Substitutions in a minibinder against a clavesin-1-like protein

The target is clavesin-1-like isoform X1 from the zebra mussel, Dreissena polymorpha, and the sequence here may be just one domain of it.

Target sequence: MDTWKAVPMLGADEEYQCGLDDESLKKACRELNEDPKERLGALATFREWIAQQKWLKTPTDARYLLGFLRARKFSQLGARELLENYWTIRTKYSEWYNGVDSGEETMQDILQQGIYVPLPGRDKQGRKIVIVRLGEMDPRGKRNTFDDVMRATLAMFDYILLDENIQVNGWCSSST

Its site is mostly helical and rich in nonpolar side chains, with a few strand residues and a loop running from M137 to R140. The binder has 63 residues, and meets the site with two helices and the loop between them.

Starting binder: GFFKKLGEKVYENLKKKVDKLDDLDDEEKEKLKKYLKKQYEKFIKKNKEALEFFDKLFDEFFN

Structure prediction before any mutation:
Amino acid sequence: MDTWKAVPMLGADEEYQCGLDDESLKKACRELNEDPKERLGALATFREWIAQQKWLKTPTDARYLLGFLRARKFSQLGARELLENYWTIRTKYSEWYNGVDSGEETMQDILQQGIYVPLPGRDKQGRKIVIVRLGEMDPRGKRNTFDDVMRATLAMFDYILLDENIQVNGWCSSST
Amino acid sequence: GFFKKLGEKVYENLKKKVDKLDDLDDEEKEKLKKYLKKQYEKFIKKNKEALEFFDKLFDEFFN
Repeated sequence: MDTWKAVPMLGADEEYQCGLDDESLKKACRELNEDPKERLGALATFREWIAQQKWLKTPTDARYLLGFLRARKFSQLGARELLENYWTIRTKYSEWYNGVDSGEETMQDILQQGIYVPLPGRDKQGRKIVIVRLGEMDPRGKRNTFDDVMRATLAMFDYILLDENIQVNGWCSSST
Repeated sequence: GFFKKLGEKVYENLKKKVDKLDDLDDEEKEKLKKYLKKQYEKFIKKNKEALEFFDKLFDEFFN
């Protein structure tokens, strides 16, 4: 049985080491306009822009920011817009992220509830396989099940944003 | 979108679980299903805008 592994944040000064396997790196280069030789320069440009946005409080870890760059095929304007949209939504709906950023309940603790279970390996397209387990729900339960699932889903979303292989290959789900 | 469909799957799963409860008769099962329907409709109504934004954000990252 697999569990979610924490992906530690790197500081801006820490050396980035690419976590993509050979096939995923080839895919990123072919499909996402990623250039390993220009990657650090793209990160530096993105970080410089972030530093100028006084309202924007965001992690600047390489793998975190690469998620935005890869989602927008290394367009600086596209990545900046996506990062702004992400934090605007996260701020507007902060009650759904309550406890995750404050240390009351960590993202890891929410994921350990077992609603989302990552499988080892990937599918034929290289996508991460995640089982959605709805079978633990009690129709007579005292807690708000819909809220619990939504919080777990947002925690999973934040986790998979840090996984470089998922950034490139995506993920898929199967319900039980 | 993903978040809206997930809400529907949760609701349908809960209804199926009610049918499998051995300690309730048919009338009690129907009352519980009506309660679940009200809770689901409240959840959707309360969170309609949030679900739309989460679905849009999710699509921007993974589509």

Every structure and binding effect described here is computed, not measured. Each mutant is built on the best design so far, the incumbent, and compared with it. Substitutions are always in the binder.

1. D23P and N47Q. Loop residue D23 forms a salt bridge with target R140, and N47 in helix 2 rests on target W96. With this pair, interaction with the target is predicted to be strongly disfavoured. Q47 still reaches W96, but P23 makes no lasting contact. Proline removes the charge and restricts the backbone, either of which could hurt, though Q47 may share the blame.

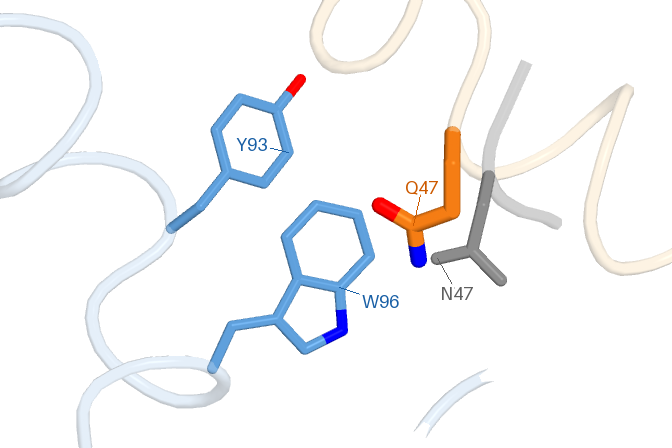
N47Q beside target Y93 and W96, with the old side chain in gray, the new one in orange and target residues in blue. Only one of the repeated predictions is pictured each time, with dashes for its possible hydrogen bonds; the text follows the consensus of the predictions, so the two can differ.

2. F2L and F61V. F2 in helix 1 touches target T153 and W171, while F61 in helix 2 sits among target F68, L82, F157 and L161. This mutant is predicted to bind far worse than the incumbent. L2 keeps only W171, and V61 trades all its partners for target A71. Valine is probably too short to fill that hydrophobic pocket.

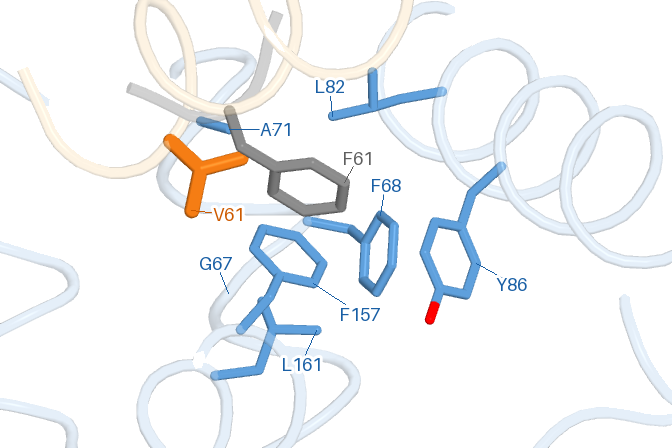
F61V with target F68, A71, L82, F157 and L161.

3. L14D and L24M. L14 in helix 1 lies against target M137, P139 and F146, and loop residue L24 only grazes target R140. Against the incumbent, the predicted advantage goes to the incumbent by a wide margin. M24 remains peripheral, while D14 holds only P139. The likely cost is a carboxylate forced against nonpolar groups that cannot replace its water.

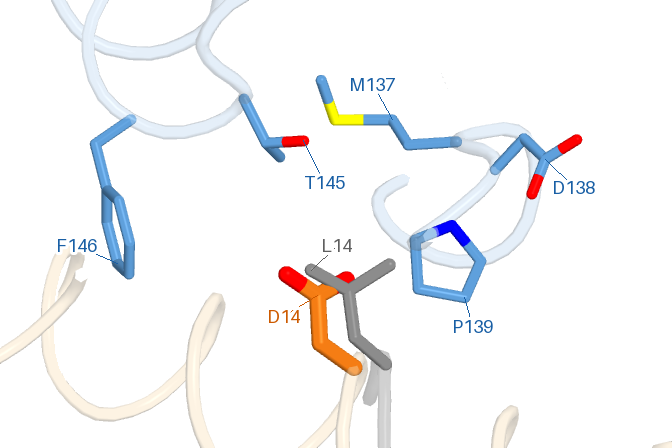
L14D with target M137, P139 and F146.

4. F3L, D23N and F43H. F3 in helix 1 contacts target M150, T153 and L154, D23 pairs with target R140, and F43 in helix 2 touches target W96, F146 and M150. Interaction is predicted to be disfavoured. L3 gives up L154, N23 reduces the salt bridge to a hydrogen bond, and H43 loses W96. The missing charge and the more polar ring are both plausible causes, but the substitutions cannot be separated here.

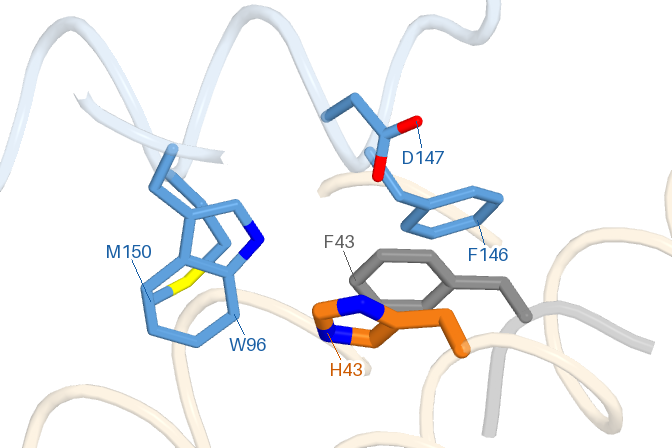
F43H with target W96, F146 and M150.

5. K9E, F58W and F62L. K9 in helix 1 hydrogen-bonds to target S175. In helix 2, F58 and F62 both touch target F157 and W171, with F62 also reaching I160 and L161. The mutant is expected to bind much like the incumbent. E9 keeps the hydrogen bond despite the reversed charge. L62 merely brushes W171, but W58 picks up I160, so the larger ring may compensate for its smaller neighbour.

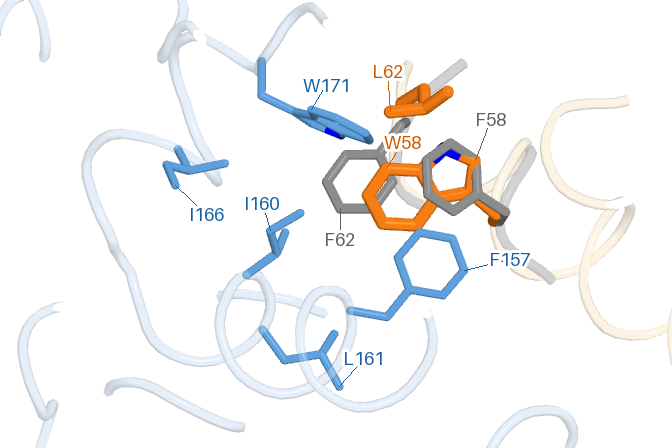
F62L and F58W with target F157, I160, L161 and W171.

6. N47Q and E60Q. N47 leans on target W96, and E60 in helix 2 touches target L82 and forms a salt bridge with R72. In predicted binding, the incumbent has the advantage. Both glutamines keep the packing contacts, but the bridge is gone. That loss may matter, although N47Q has now appeared in two losing mutants and could itself be costly.

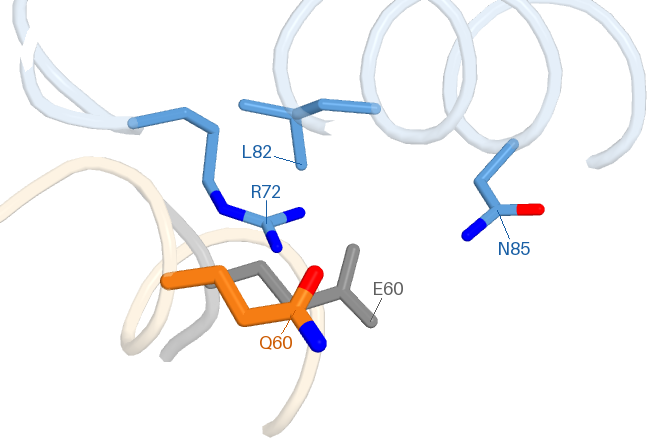
E60Q with target R72, L82 and N85.

7. K17A and E49D. K17 in helix 1 hydrogen-bonds to the backbone of target G135 and lies along M137 and P139. E49 in helix 2 pairs with target K92. The interaction is predicted to be essentially unaffected. A17 retains only P139, and the shorter D49 loses the salt bridge, just skimming target Y93. These polar links may gain little over contact with water.

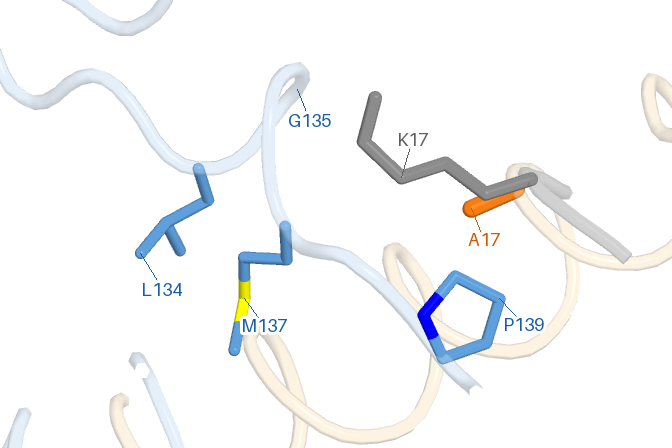
K17A with target G135, M137 and P139.

8. F43Y and F62A. F43 meets target W96, F146 and M150, and F62 covers target F157, I160, L161 and W171. Carrying both substitutions, the binder is predicted to bind worse than the incumbent. Y43 keeps only F146, and A62 hardly reaches the target. The hydroxyl may suit this nonpolar spot poorly, and unlike in mutant 5, no W58 offsets the missing ring at 62.

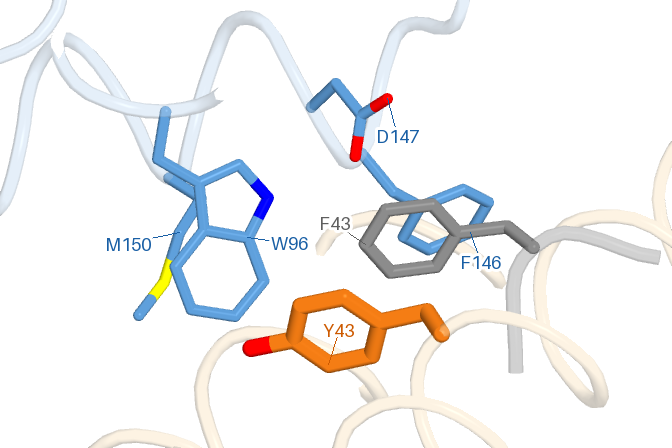
F43Y with target W96, F146 and M150.

9. Y11L and E49S. Y11 in helix 1 touches target F146, and E49 bridges to target K92. The computed comparison with the incumbent is a tie. L11 still contacts F146, so a ring seems optional there. S49 drops the salt bridge, as D49 did, again suggesting that it contributes little.

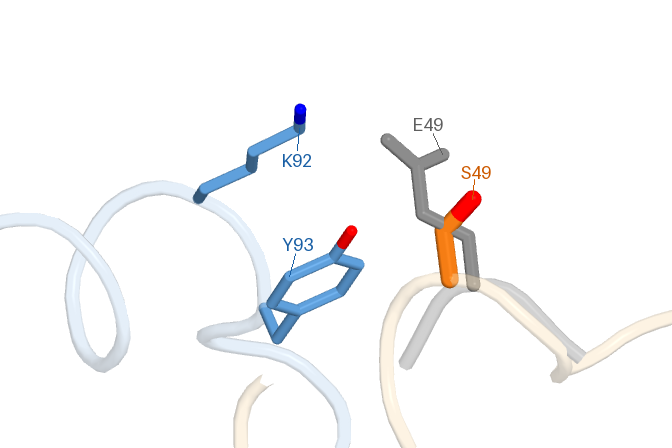
E49S with target K92 and Y93.

10. L6N and F54Q. L6 in helix 1 rests on target V149 and T153, while F54 in helix 2 nestles among target I89, Y93, W96 and L154. The models disfavour this mutant's interaction with the target. N6 hydrogen-bonds to target Y116 and Q54 to target Y97, but of the old partners only L154 remains. The new bonds apparently cannot repay the lost hydrophobic packing.

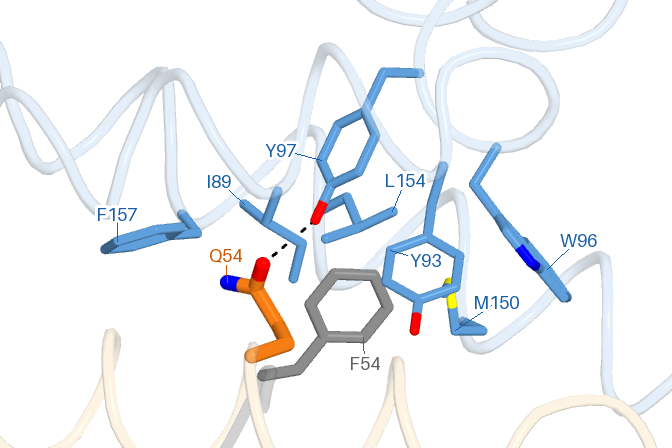
F54Q with target I89, Y93, W96, Y97 and L154.

11. F3L and F53D. F3 touches target M150, T153 and L154, and F53 in helix 2 lies on target I89 and Y93. This mutant is predicted to bind better than the incumbent and replaces it. L3 again loses L154. D53 keeps both neighbours, adding a salt bridge to target K92 and a hydrogen bond to Y93. Aspartate probably drives the gain, since it has polar partners here that D14 lacked, but it is never tested alone. Both substitutions carry forward.

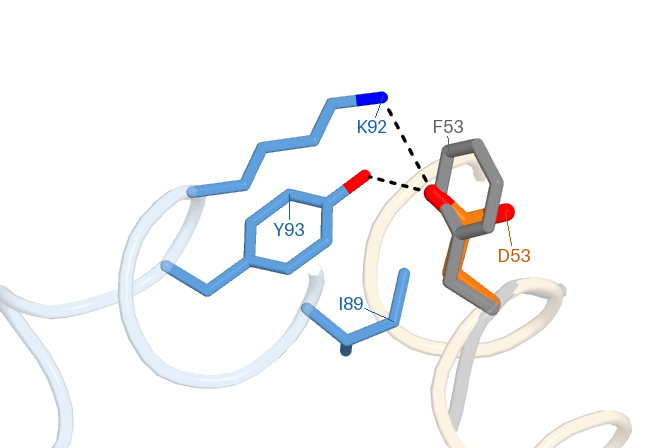
F53D with target I89, K92 and Y93.

12. G7M, K20E and F54Y. Neither G7 nor K20, both in helix 1, has a persistent target contact. F54 now touches target I89, Y93, Y97, M150 and L154. The predicted advantage goes to the mutant, which becomes the incumbent with all three substitutions. M7 reaches target F146, V149 and M150, plausibly filling empty space while steadying the helix. Y54 loses M150 but hydrogen-bonds to Y97, as Q54 did, this time with a ring for packing. E20 makes no steady contact, and the credit cannot be divided.

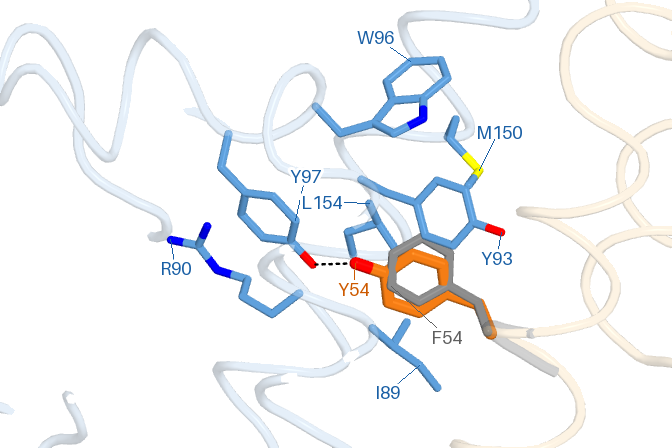
F54Y with target I89, Y93, Y97, M150 and L154.

13. F2M, L6R and E60D. F2 contacts target T153 and W171, L6 touches target V149, and E60 now lies on target L82 and hydrogen-bonds to N85. The modelled interaction is about unchanged. M2 keeps only W171 and D60 largely withdraws. R6 lies against target Y116 and V132 and hydrogen-bonds to Y116 and S173. Its long chain offers packing that N6 did not, perhaps balancing the losses. M2 has the same contact as L2, which points to F61V as the main problem in mutant 2.

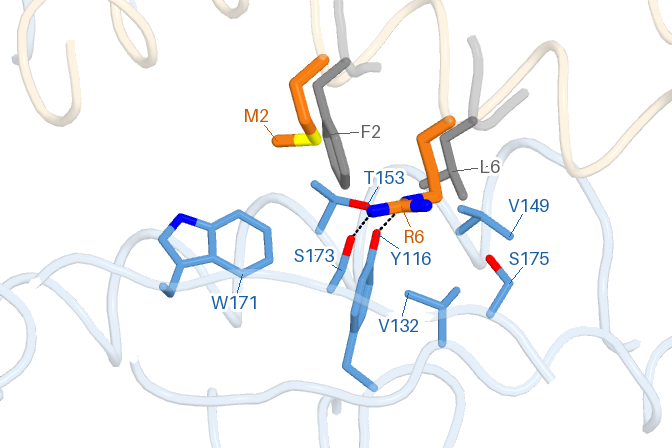
L6R and F2M with target Y116, V132, V149, T153, W171 and S173.

14. N13H and L36I. N13 in helix 1 touches target L134 and hydrogen-bonds to its backbone, while L36 in helix 2 scarcely meets target P139. Predicted binding matches the incumbent's. H13 reproduces both interactions and I36 settles against P139, although binder M7 loses target F146 and L21 loses R140. Similar chemistry at both positions may explain the draw.

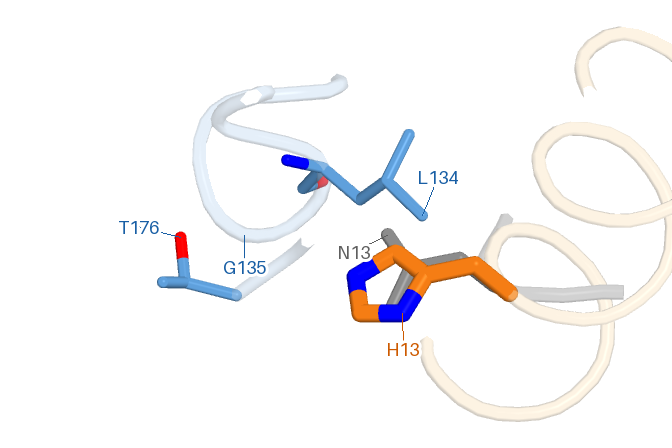
N13H with target L134 and G135.

15. V10M, K17L and Y40I. V10 in helix 1 sits against target M137, F146 and V149. K17 touches target P139 and bonds to the G135 backbone, and Y40 in helix 2 contacts target F146. The prediction favours the incumbent. M10 adds target L134, L17 swaps its hydrogen bond for more packing, and I40 keeps F146. However, binder M7 loses all its target contacts, so M10 may be crowding it out. The lost bond is a weaker suspect, since K17A was tolerated.

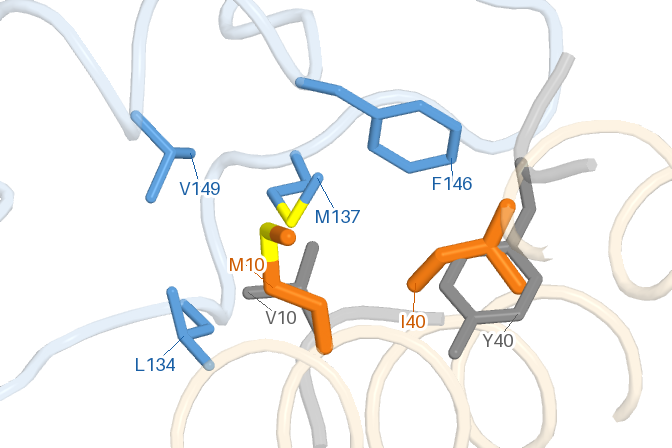
V10M and Y40I with target L134, M137, F146 and V149.

16. L36I, Q39R and A50M. In helix 2, L36 grazes target P139, Q39 grazes target F146, and A50 rests on target Y93. The interaction is expected to stay about the same. I36 contacts P139, R39 hydrogen-bonds to the backbone of target R143, and M50 extends to target W96 and M150, with a backbone hydrogen bond to Y93. Meanwhile binder F43 loses W96 and Y54 loses its packing against Y97, so the gains may simply displace existing contacts.

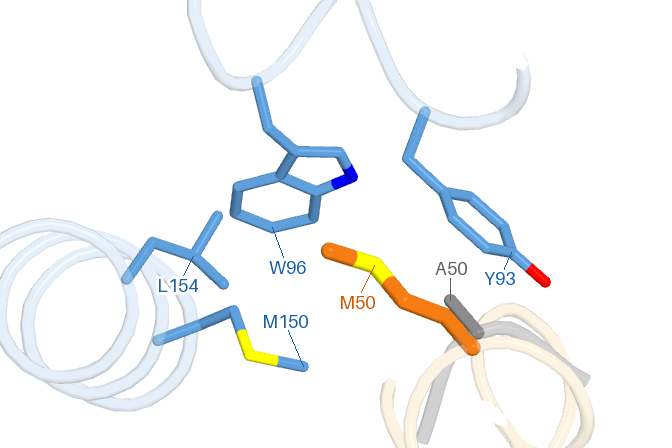
A50M with target Y93, W96, M150 and L154.

17. Q39R and A50M, with L36 retained. Again Q39 only skims target F146 and A50 touches target Y93. This mutant is predicted to bind like the incumbent. R39 finds the same backbone partner, M50 additionally reaches target L154, and binder F43 and Y54 suffer the same losses. Comparison with mutant 16 suggests that L36I makes little difference.

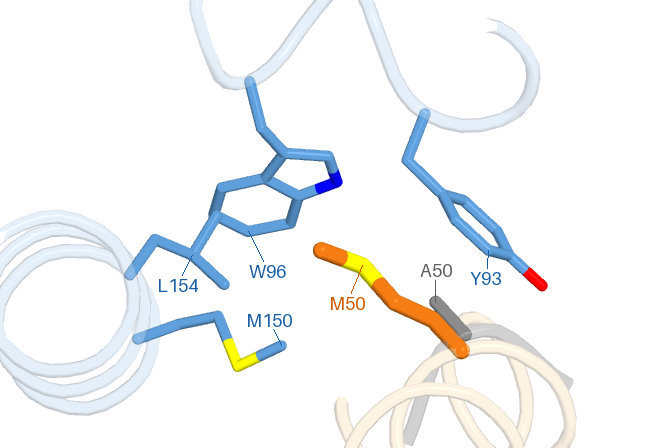
A50M with target Y93, W96, M150 and L154.

The best design overall is mutant 12, which carries F3L, G7M, K20E, F53D and F54Y. It is predicted to bind far better than the starting binder, and its interface is modelled with confidence.

Final binder: GFLKKLMEKVYENLKKKVDELDDLDDEEKEKLKKYLKKQYEKFIKKNKEALEDYDKLFDEFFN

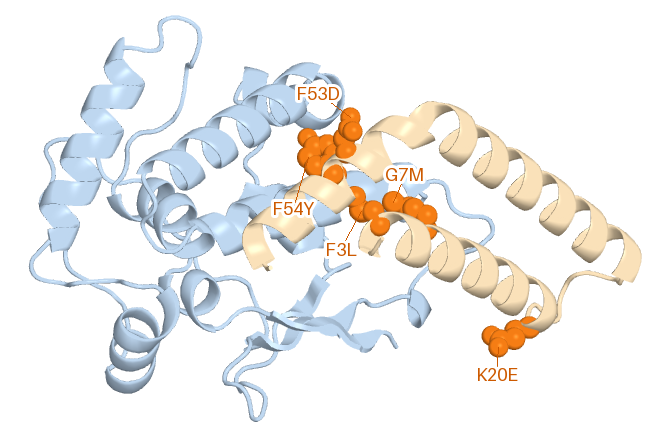
The final complex, with the target in pale blue, the binder in pale orange and side chains that differ from the start as orange spheres.

So what does this target want? The predictions favour a broad hydrophobic face with a few well-placed polar groups, though substitutions always came in groups, so each assignment is an inference. On helix 1, that means nonpolar residues at 3, 7, 10 and 14 against target M137, P139, F146, V149, M150 and T153, with methionine at 7 beside a small valine at 10. On helix 2, they favour phenylalanine at 43, a large hydrophobe at 61 for the pocket around target F68 and F157, and aromatic bulk at 58 or 62.

Polar groups fare best where the target offers a partner and packing is preserved: binder D53 by target K92 and Y93, and binder Y54 by target Y97. The predictions also support keeping binder D23 opposite target R140. Binder positions 9, 11, 13, 36, 39 and 49 look tolerant of the replacements tried.

The models argue against a charge at 14, proline at 23, a more polar ring at 43, a small residue at 61, and giving up the ring at 54 for a hydrogen bond. N47Q is also suspect. Extra bulk at 10 or 50 brings no predicted gain, probably because it takes contacts away from its neighbours.